Working Through Mutations in a Minibinder Against a DUF1822 Family Protein

The target is a DUF1822 family protein from Cyanobacteriota, and the chain used here may be one domain of it.

Target sequence: MKPKFKTLEAWHQAELLMQPALIRLVDNIRSQVEPTDWKATYEEVQTPIPGYVLCLERNGEQHQFDLWEMCYKICFRDYTPTHAPGETTEVDIDTSLIEAETGEVAWQELEVKAKRVVTEVLAGLKLGTMSLD

Starting minibinder, the first working design: SREEIIERIKEEMMEEFRERSRKRFRKYIREFAEELREEARRSPGSSEEAKRKADRYLRLVIKIVEKFPKYQYDLFEDQLRDLLRREL

Co-folded model of the target and the binder:
Amino acid sequence: MKPKFKTLEAWHQAELLMQPALIRLVDNIRSQVEPTDWKATYEEVQTPIPGYVLCLERNGEQHQFDLWEMCYKICFRDYTPTHAPGETTEVDIDTSLIEAETGEVAWQELEVKAKRVVTEVLAGLKLGTMSLD
Amino acid sequence: SREEIIERIKEEMMEEFRERSRKRFRKYIREFAEELREEARRSPGSSEEAKRKADRYLRLVIKIVEKFPKYQYDLFEDQLRDLLRREL
Repeated sequence: MKPKFKTLEAWHQAELLMQPALIRLVDNIRSQVEPTDWKATYEEVQTPIPGYVLCLERNGEQHQFDLWEMCYKICFRDYTPTHAPGETTEVDIDTSLIEAETGEVAWQELEVKAKRVVTEVLAGLKLGTMSLD
Repeated sequence: SREEIIERIKEEMMEEFRERSRKRFRKYIREFAEELREEARRSPGSSEEAKRKADRYLRLVIKIVEKFPKYQYDLFEDQLRDLLRREL
């Protein structure tokens, strides 16, 4: 999916959020995967757009997750993934991630949302660590 | 012409975007590296092994996040011209 911004303000807000969101995303993946049996690797891909795929592997079971899609789930309000690779979709910035008074990243809100998005994405894997104390 | 003005503004904004992106990347990575090293100091076990693990992980994060602005530039530039036509 390629995000389409509705305004110049949204374009600037996306520019502000994408790098911080990606850093928090990757760190939360590490934190949630490290105590499990899953082995995480990242693979650079060129299609449908250049980016990275998270690969989780355990005993021959493999799952792949698009880092752009996870980043979009963090940065955008009510983001719903599409089935059409490379499709352009209008998006709304989650402005709760931006401090209204300073225009800077709201790091506490960003951390909470990044953690939630990673948890939701990984929930379908039946992580073994959820059965451990 | 109006189109020439739009193209000039777009090029200026993209240059500013690239510069801000580099500056923010350096700042965020420096701060993240400090957090990882603090985490490693608090880890049980060998402090040196924890530091080496943190450094390997930091290099992975840099590799991934450093590539992100390159992919963003193409996407953002393609849309910026159209946004400027509507806003100006």

The structures are computed, and each verdict on binding rests on a computed estimate of the interface, not on a measurement.

1. The first candidate carries Q to N at position 79 of the binder, and it is predicted to behave as a binder equivalent to the working design, which stays as it was. Position 79 lies on the binder's second helix. In the working design, the Q79 side chain hydrogen-bonds to the backbone of the target's P3 and F5 and rests against K4 and F5. N79 keeps only the bond to F5 and the contact with that residue. Asparagine has the same amide group on a shorter side chain, which may be why part of the interaction survives.

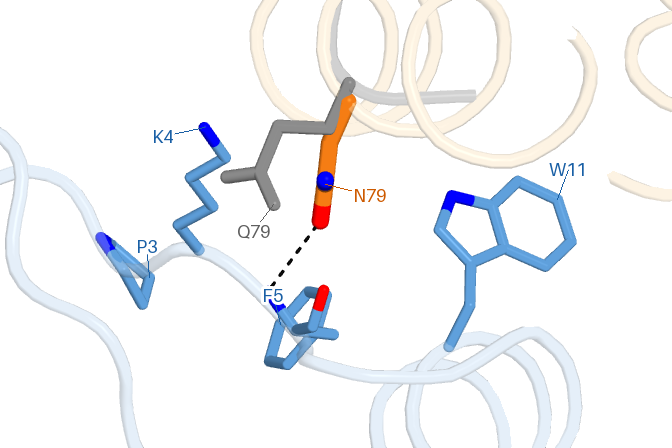
Q to N at position 79, with the old side chain in gray, the new one in orange and the target's P3, K4, F5 and W11 in blue. These views use one predicted model apiece and draw its polar contacts as dashes; some don't hold up in repeat predictions, and the text doesn't count them.

2. The variant with K to R at position 53 is predicted to bind the target about as well as the working design, so it is not carried forward. K53, on the binder's second helix, forms a salt bridge with the target's E34. Arginine is also positively charged, yet R53 makes no lasting contact with the target in the model. Elsewhere, the binder's Q72 gains a contact with the target's W68. Since losing the salt bridge costs nothing visible, it probably contributes little to the predicted binding.

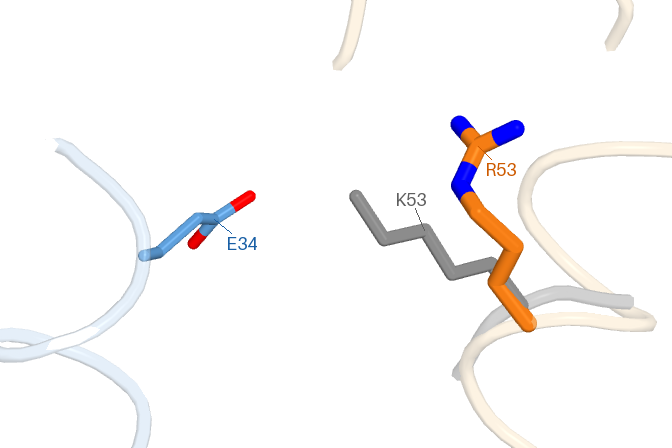
K to R at position 53, shown with the target's E34.

3. Think of S to T at position 21 as a neutral mutation for predicted binding; the working design is unchanged. S21 is on the binder's first helix, where it hydrogen-bonds to the target's Q19. Threonine keeps the hydroxyl and adds a methyl group, but T21 only grazes the target's E15 and Q19. Meanwhile, the binder's F25 gains a backbone hydrogen bond to Q19 and a contact with it, and the R86 side chain gains a bond to the backbone of the target's F5. These gains may offset the lost bond.

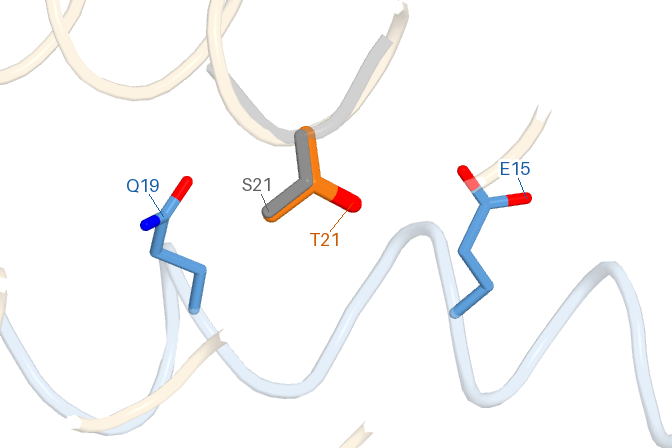
S to T at position 21, beside the target's E15 and Q19.

4. The next candidate combines F to S at position 25 with Y to E at position 28, and the pair appears, by prediction, to compromise binding. The working design is kept. Both positions are on the first helix. F25 has only a slight contact with the target's Q19, while S25 hydrogen-bonds to it. Y28 lies against the target's Q19, P20, I23 and W107, but E28 keeps only I23. The binder's R24 also loses its salt bridge with the target's E15. Replacing a broad aromatic ring with a charged side chain plausibly hurts among these largely nonpolar neighbors, though the two mutations were not tested apart.

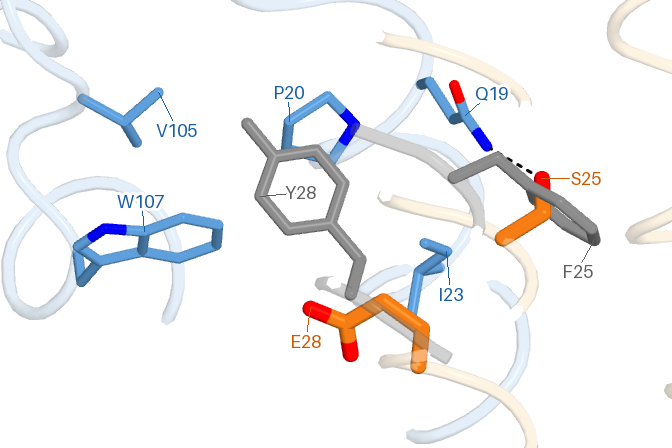
F to S at position 25 and Y to E at position 28, with the target's Q19, P20, I23, V105 and W107.

5. Incorporating F to H at position 25 together with K to F at position 63 is predicted to reduce affinity by a large margin, so neither mutation is kept. The local contacts would not suggest this. H25 gains a hydrogen bond and a fuller contact with the target's Q19, and F63, on the second helix, settles against the target's Y52, which K63 only brushed. The losses come elsewhere on the first helix: M14 no longer meets the target's W11, and F17 and R20 both lose their contacts with E15. Those losses may matter, but the contacts do not show which mutation is responsible.

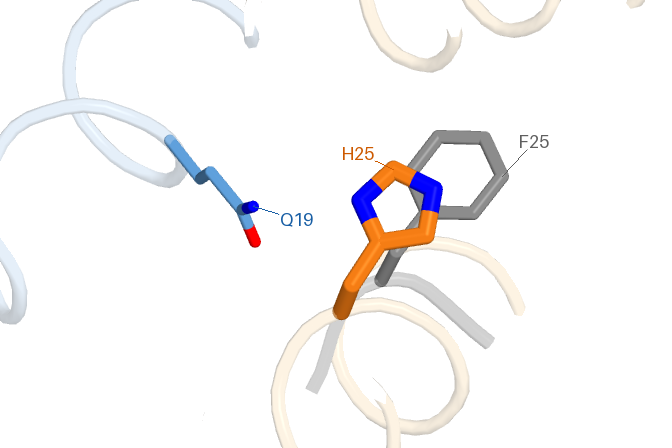
F to H at position 25, next to the target's Q19.

6. It is the variant with E to R at position 87 whose binding is assessed here, and that binding is predicted to be on par with that of the working design, which remains in place. Position 87 is near the end of the second helix. Both E87 and R87 rest against the target's L8, although the mutation reverses the charge. Because L8 is nonpolar, the sign of the charge probably matters little to this contact.

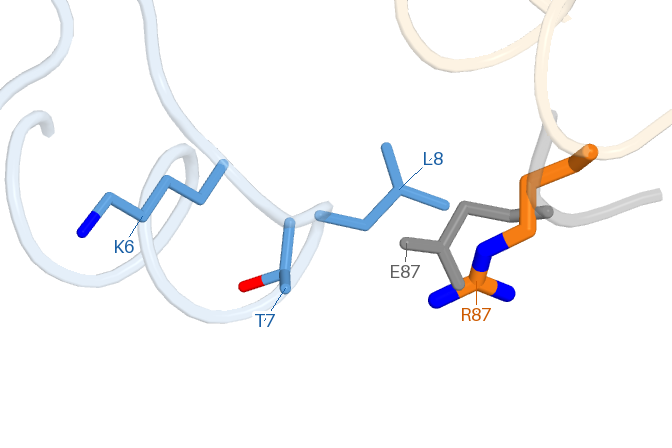
E to R at position 87, with the target's K6, T7 and L8.

7. The candidate with R to K at position 86 is predicted to behave as a binder equivalent to the working design, and it is not carried forward. The R86 side chain, also near the end of the second helix, hydrogen-bonds to the backbone of the target's K6. K86 keeps the positive charge but has only a marginal contact with K6. The bond therefore seems to add little to the predicted binding.

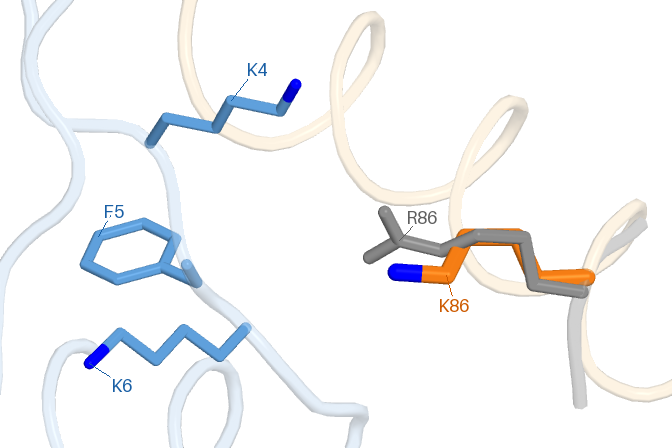
R to K at position 86, near the target's K4, F5 and K6.

8. The variant with R to N at position 20 and Y to V at position 71 is predicted to bind the target about as well as the working design, which again stays as it was. R20, on the first helix, has a salt bridge with the target's E15; N20, which is uncharged, hardly reaches that residue. Y71, on the second helix, hydrogen-bonds to the target's E44 and lies against P50, G51 and W68. V71 cannot make that side-chain bond but still meets P50 and W68. The contacts do not fully explain why these losses cost so little, and one mutation could be masking the other.

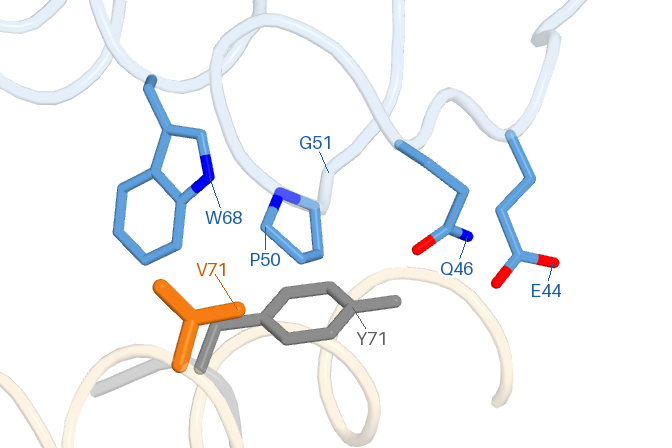
Y to V at position 71, with the target's E44, Q46, P50, G51 and W68.

9. Think of F to M at position 68 combined with L to F at position 75 as a predicted upgrade to binding. It is a plain gain, and both mutations enter the working design. Both positions are on the second helix. F68 touches the target's M18, L22 and W68; M68 keeps all three and adds Q19. L75 touches the target's P3, while the larger, aromatic F75 reaches both P3 and F5. The binder's F25 also gains a backbone hydrogen bond to Q19. The wider contacts fit the result, but the credit cannot be divided between the two mutations here.

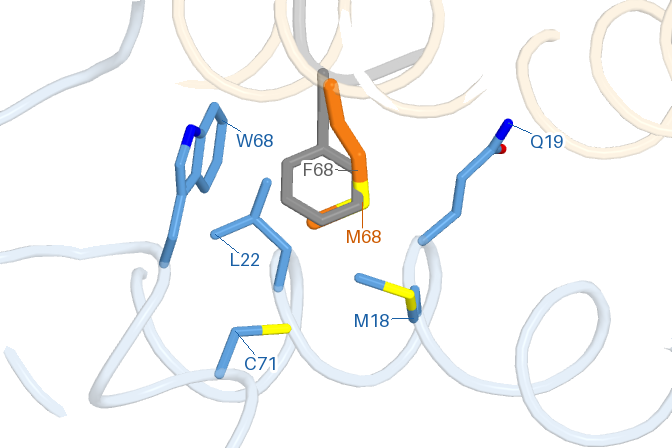
F to M at position 68, surrounded by the target's M18, Q19, L22, W68 and C71.

10. By prediction, L to V at position 83 appears to be neutral, so the working design keeps its leucine. L83, on the second helix, touches the target's T7, L8 and W11. The smaller V83 retains T7 and L8 but loses W11. Valine is still nonpolar, which may be enough here, and there are gains nearby, including a contact between the binder's M13 and the target's L8.

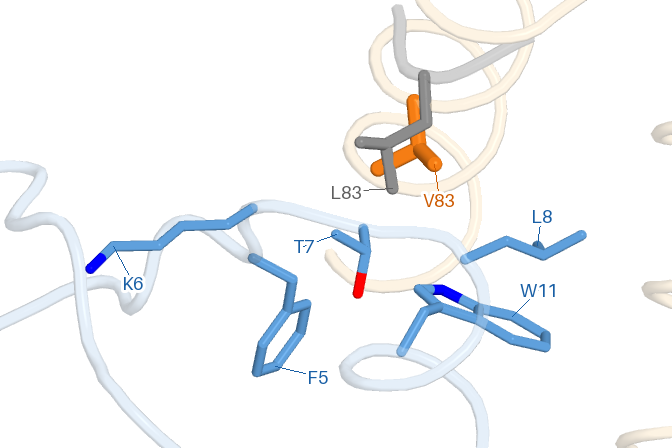
L to V at position 83, with the target's F5, K6, T7, L8 and W11.

11. Incorporating F to L at position 32 is predicted to reduce affinity, and the mutation is dropped. F32 is on the first helix, against the target's I23 and D27. L32 makes no lasting contact with the target, although the binder's Y57 gains a hydrogen bond to D27. Leucine is nonpolar too, but it is smaller and has no aromatic ring, which probably leaves this spot poorly filled.

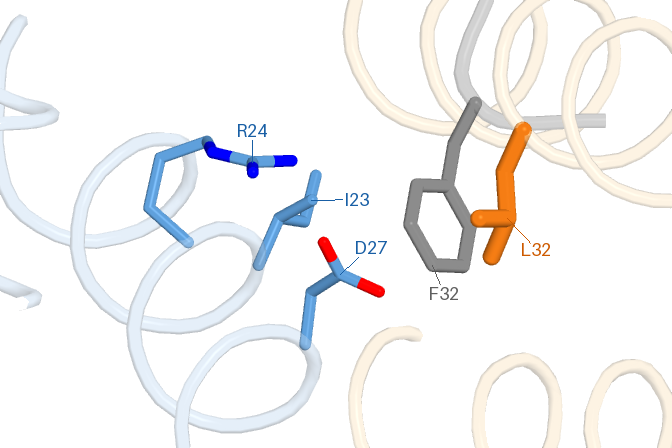
F to L at position 32, beside the target's I23, R24 and D27.

12. It is the variant with L to A at position 83 whose binding is assessed here, and that binding is predicted to be weaker than that of the working design, which is retained. L83 meets the target's T7, L8 and W11, whereas A83 has no steady contact with any of them. The binder's M14 also loses W11, and S21 and F25 lose their backbone hydrogen bonds to the target's Q19. Valine was tolerated at this position, so the likely problem is that alanine's side chain is too small.

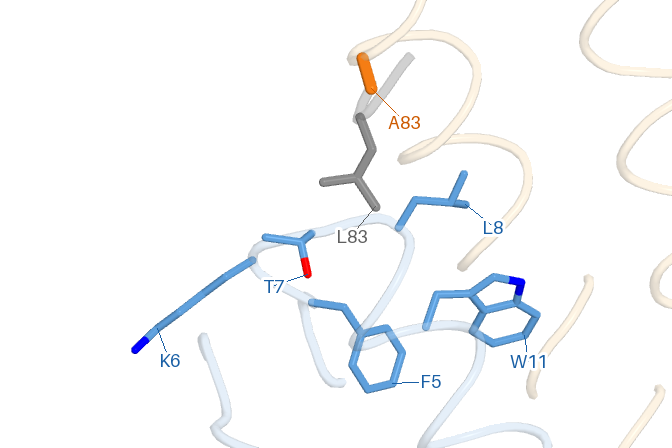
L to A at position 83, with the target's F5, K6, T7, L8 and W11.

13. This candidate brings back Q to N at position 79, now alongside M68 and F75, and it is predicted to behave as an improved binder. The gain is plain, and N79 joins the working design. Q79 bonds to the backbone of the target's P3 and F5 and touches K4 and F5. N79 gives up the bond to P3, keeps the one to F5, and touches W11 as well as K4 and F5. The binder's M68 gains G51 and its Q72 gains P3, while F75 loses P3 and F5. The same mutation was neutral in the starting design, so its benefit seems to depend on the residues around it.

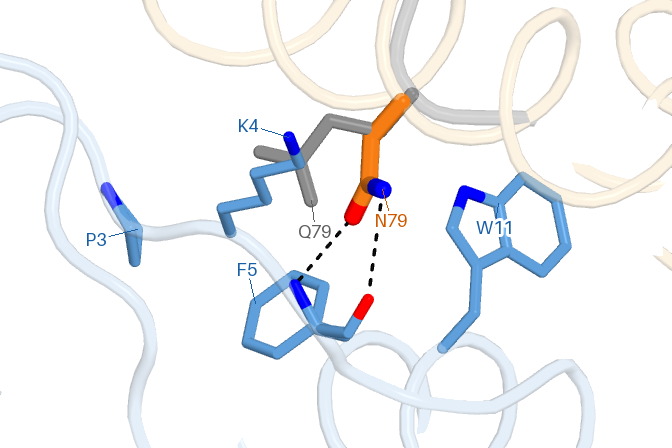
Q to N at position 79 in the later background, with the target's P3, K4, F5 and W11.

14. The variant with M to F at position 68 is predicted to bind the target worse than the working design, so M68 stays. M68 touches the target's L22, G51, Y52, L67 and W68. F68 meets M18, Q19, L22 and W68 instead, giving up G51, Y52 and L67. The binder's I64 also loses V26 and L67. Methionine's flexible, unbranched side chain may fit this mixed surface better than a rigid ring. As a single change, this isolates position 68 and favors methionine there in the present background.

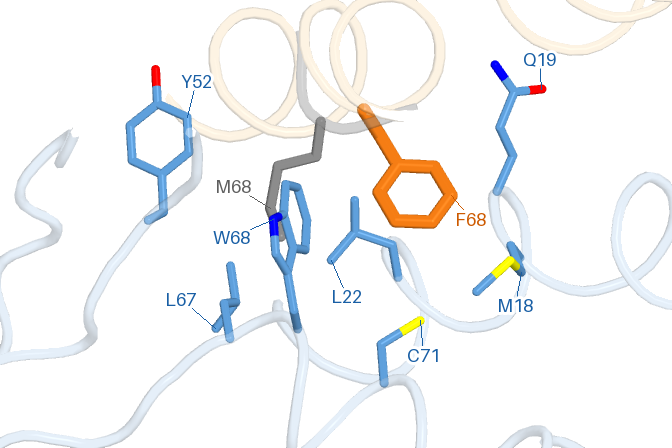
M to F at position 68, among the target's M18, Q19, L22, Y52, L67, W68 and C71.

15. Think of Q to M at position 72 as a predicted downgrade to binding; the working design keeps its glutamine. Q72, on the second helix, touches the target's P3 and W68 and hydrogen-bonds to Y72 of the target. M72 keeps W68 and gains M18 but loses P3 and the bond. Methionine has no amide group with which to replace that polar interaction, a likely part of the cost. The binder's N79 also loses its contact with W11.

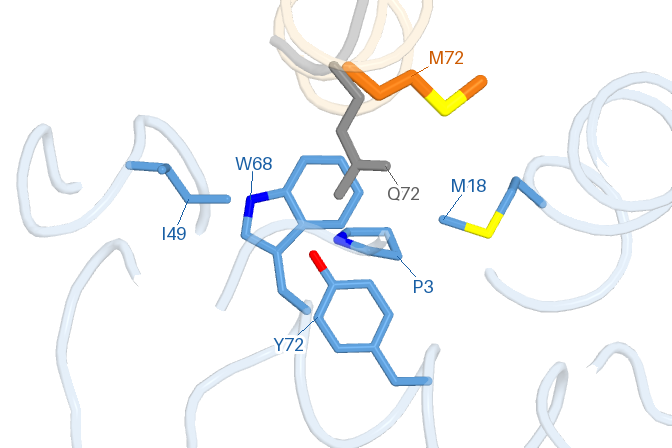
Q to M at position 72, with the target's P3, M18, I49, W68 and Y72.

16. By prediction, E to H at position 87 appears to be neutral, and the working design does not change. E87 rests against the target's L8, while H87 hardly meets it. The model also places the binder's R86 close to the target's K4, which has the same charge. With arginine tolerated here as well, this position seems to have little influence on the predicted binding.

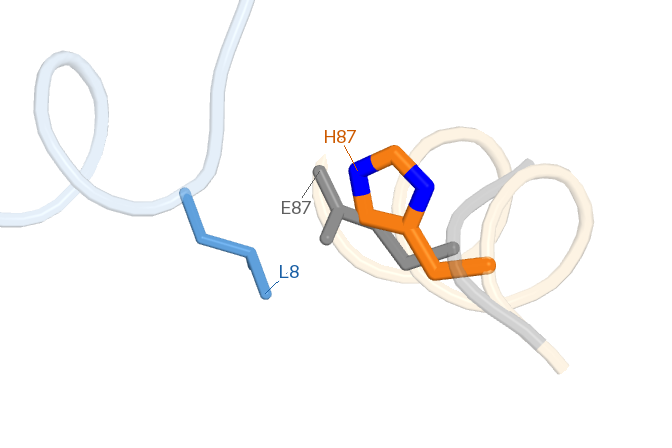
E to H at position 87, next to the target's L8.

17. Incorporating F to Y at position 17 and F to V at position 25 is predicted to reduce affinity by a large margin, and both mutations are rejected. On the first helix, Y17 touches the same target residues as F17, namely W11 and E15, but has an added polar hydroxyl. F25 has a backbone hydrogen bond to the target's Q19, which V25 loses, keeping only a faint contact. The binder's S21 loses its own backbone bond to Q19, and Y28 loses contact with that residue. Weaker engagement of Q19 may contribute, but the mutations were not separated, and the contacts do not clearly account for so large a drop.

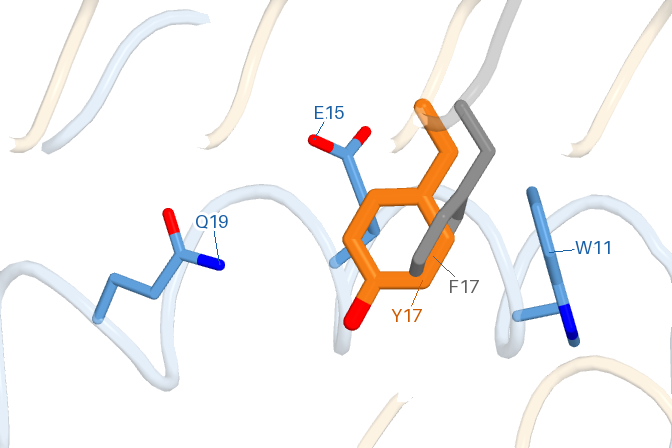
F to Y at position 17, with the target's W11, E15 and Q19.

The best design overall is the working design from candidate 13. It differs from the starting minibinder by F to M at position 68, L to F at position 75 and Q to N at position 79, and it is predicted to bind far better than that starting point.

Final minibinder: SREEIIERIKEEMMEEFRERSRKRFRKYIREFAEELREEARRSPGSSEEAKRKADRYLRLVIKIVEKMPKYQYDFFEDNLRDLLRREL

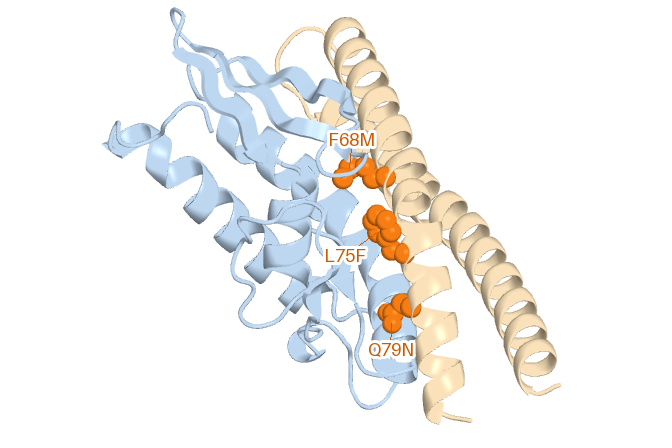
The whole final complex, with the target in pale blue, the binder in pale orange and the side chains that differ from the start as orange spheres.

What this target wants from a binder, as far as the predictions go, is a well-filled nonpolar interface with a few well-placed polar groups. On the second helix, position 83 favors a nonpolar side chain larger than alanine: leucine and valine scored alike, while alanine was worse. Position 68 favors methionine over phenylalanine in the later background. Position 79 favors asparagine once M68 and F75 are present, though not detectably before. F75 arrived together with M68, so its own value remains open. At position 72, the predictions favor glutamine, which can both touch W68 and hydrogen-bond to the target's Y72, over methionine.

On the first helix, position 32 favors phenylalanine over leucine. Y28 covers several target residues, and replacing it with glutamate is best avoided, although that evidence comes from a paired change. The same doubt applies to F25: serine, histidine and valine each appeared in a losing pair, so keeping phenylalanine is the cautious choice, not a proven need. F17 was also tested only in a losing pair.

Other positions look more forgiving. Single changes at 21, 53, 86 and 87 made no clear difference, even when a hydrogen bond or salt bridge was lost, and the joint change at 20 and 71 was neutral too. The predictions therefore favor protecting the nonpolar contacts and the Q72 bond before adding charge pairs, and avoiding side chains too small to reach the target. They also favor retesting a neutral mutation after its neighbors change.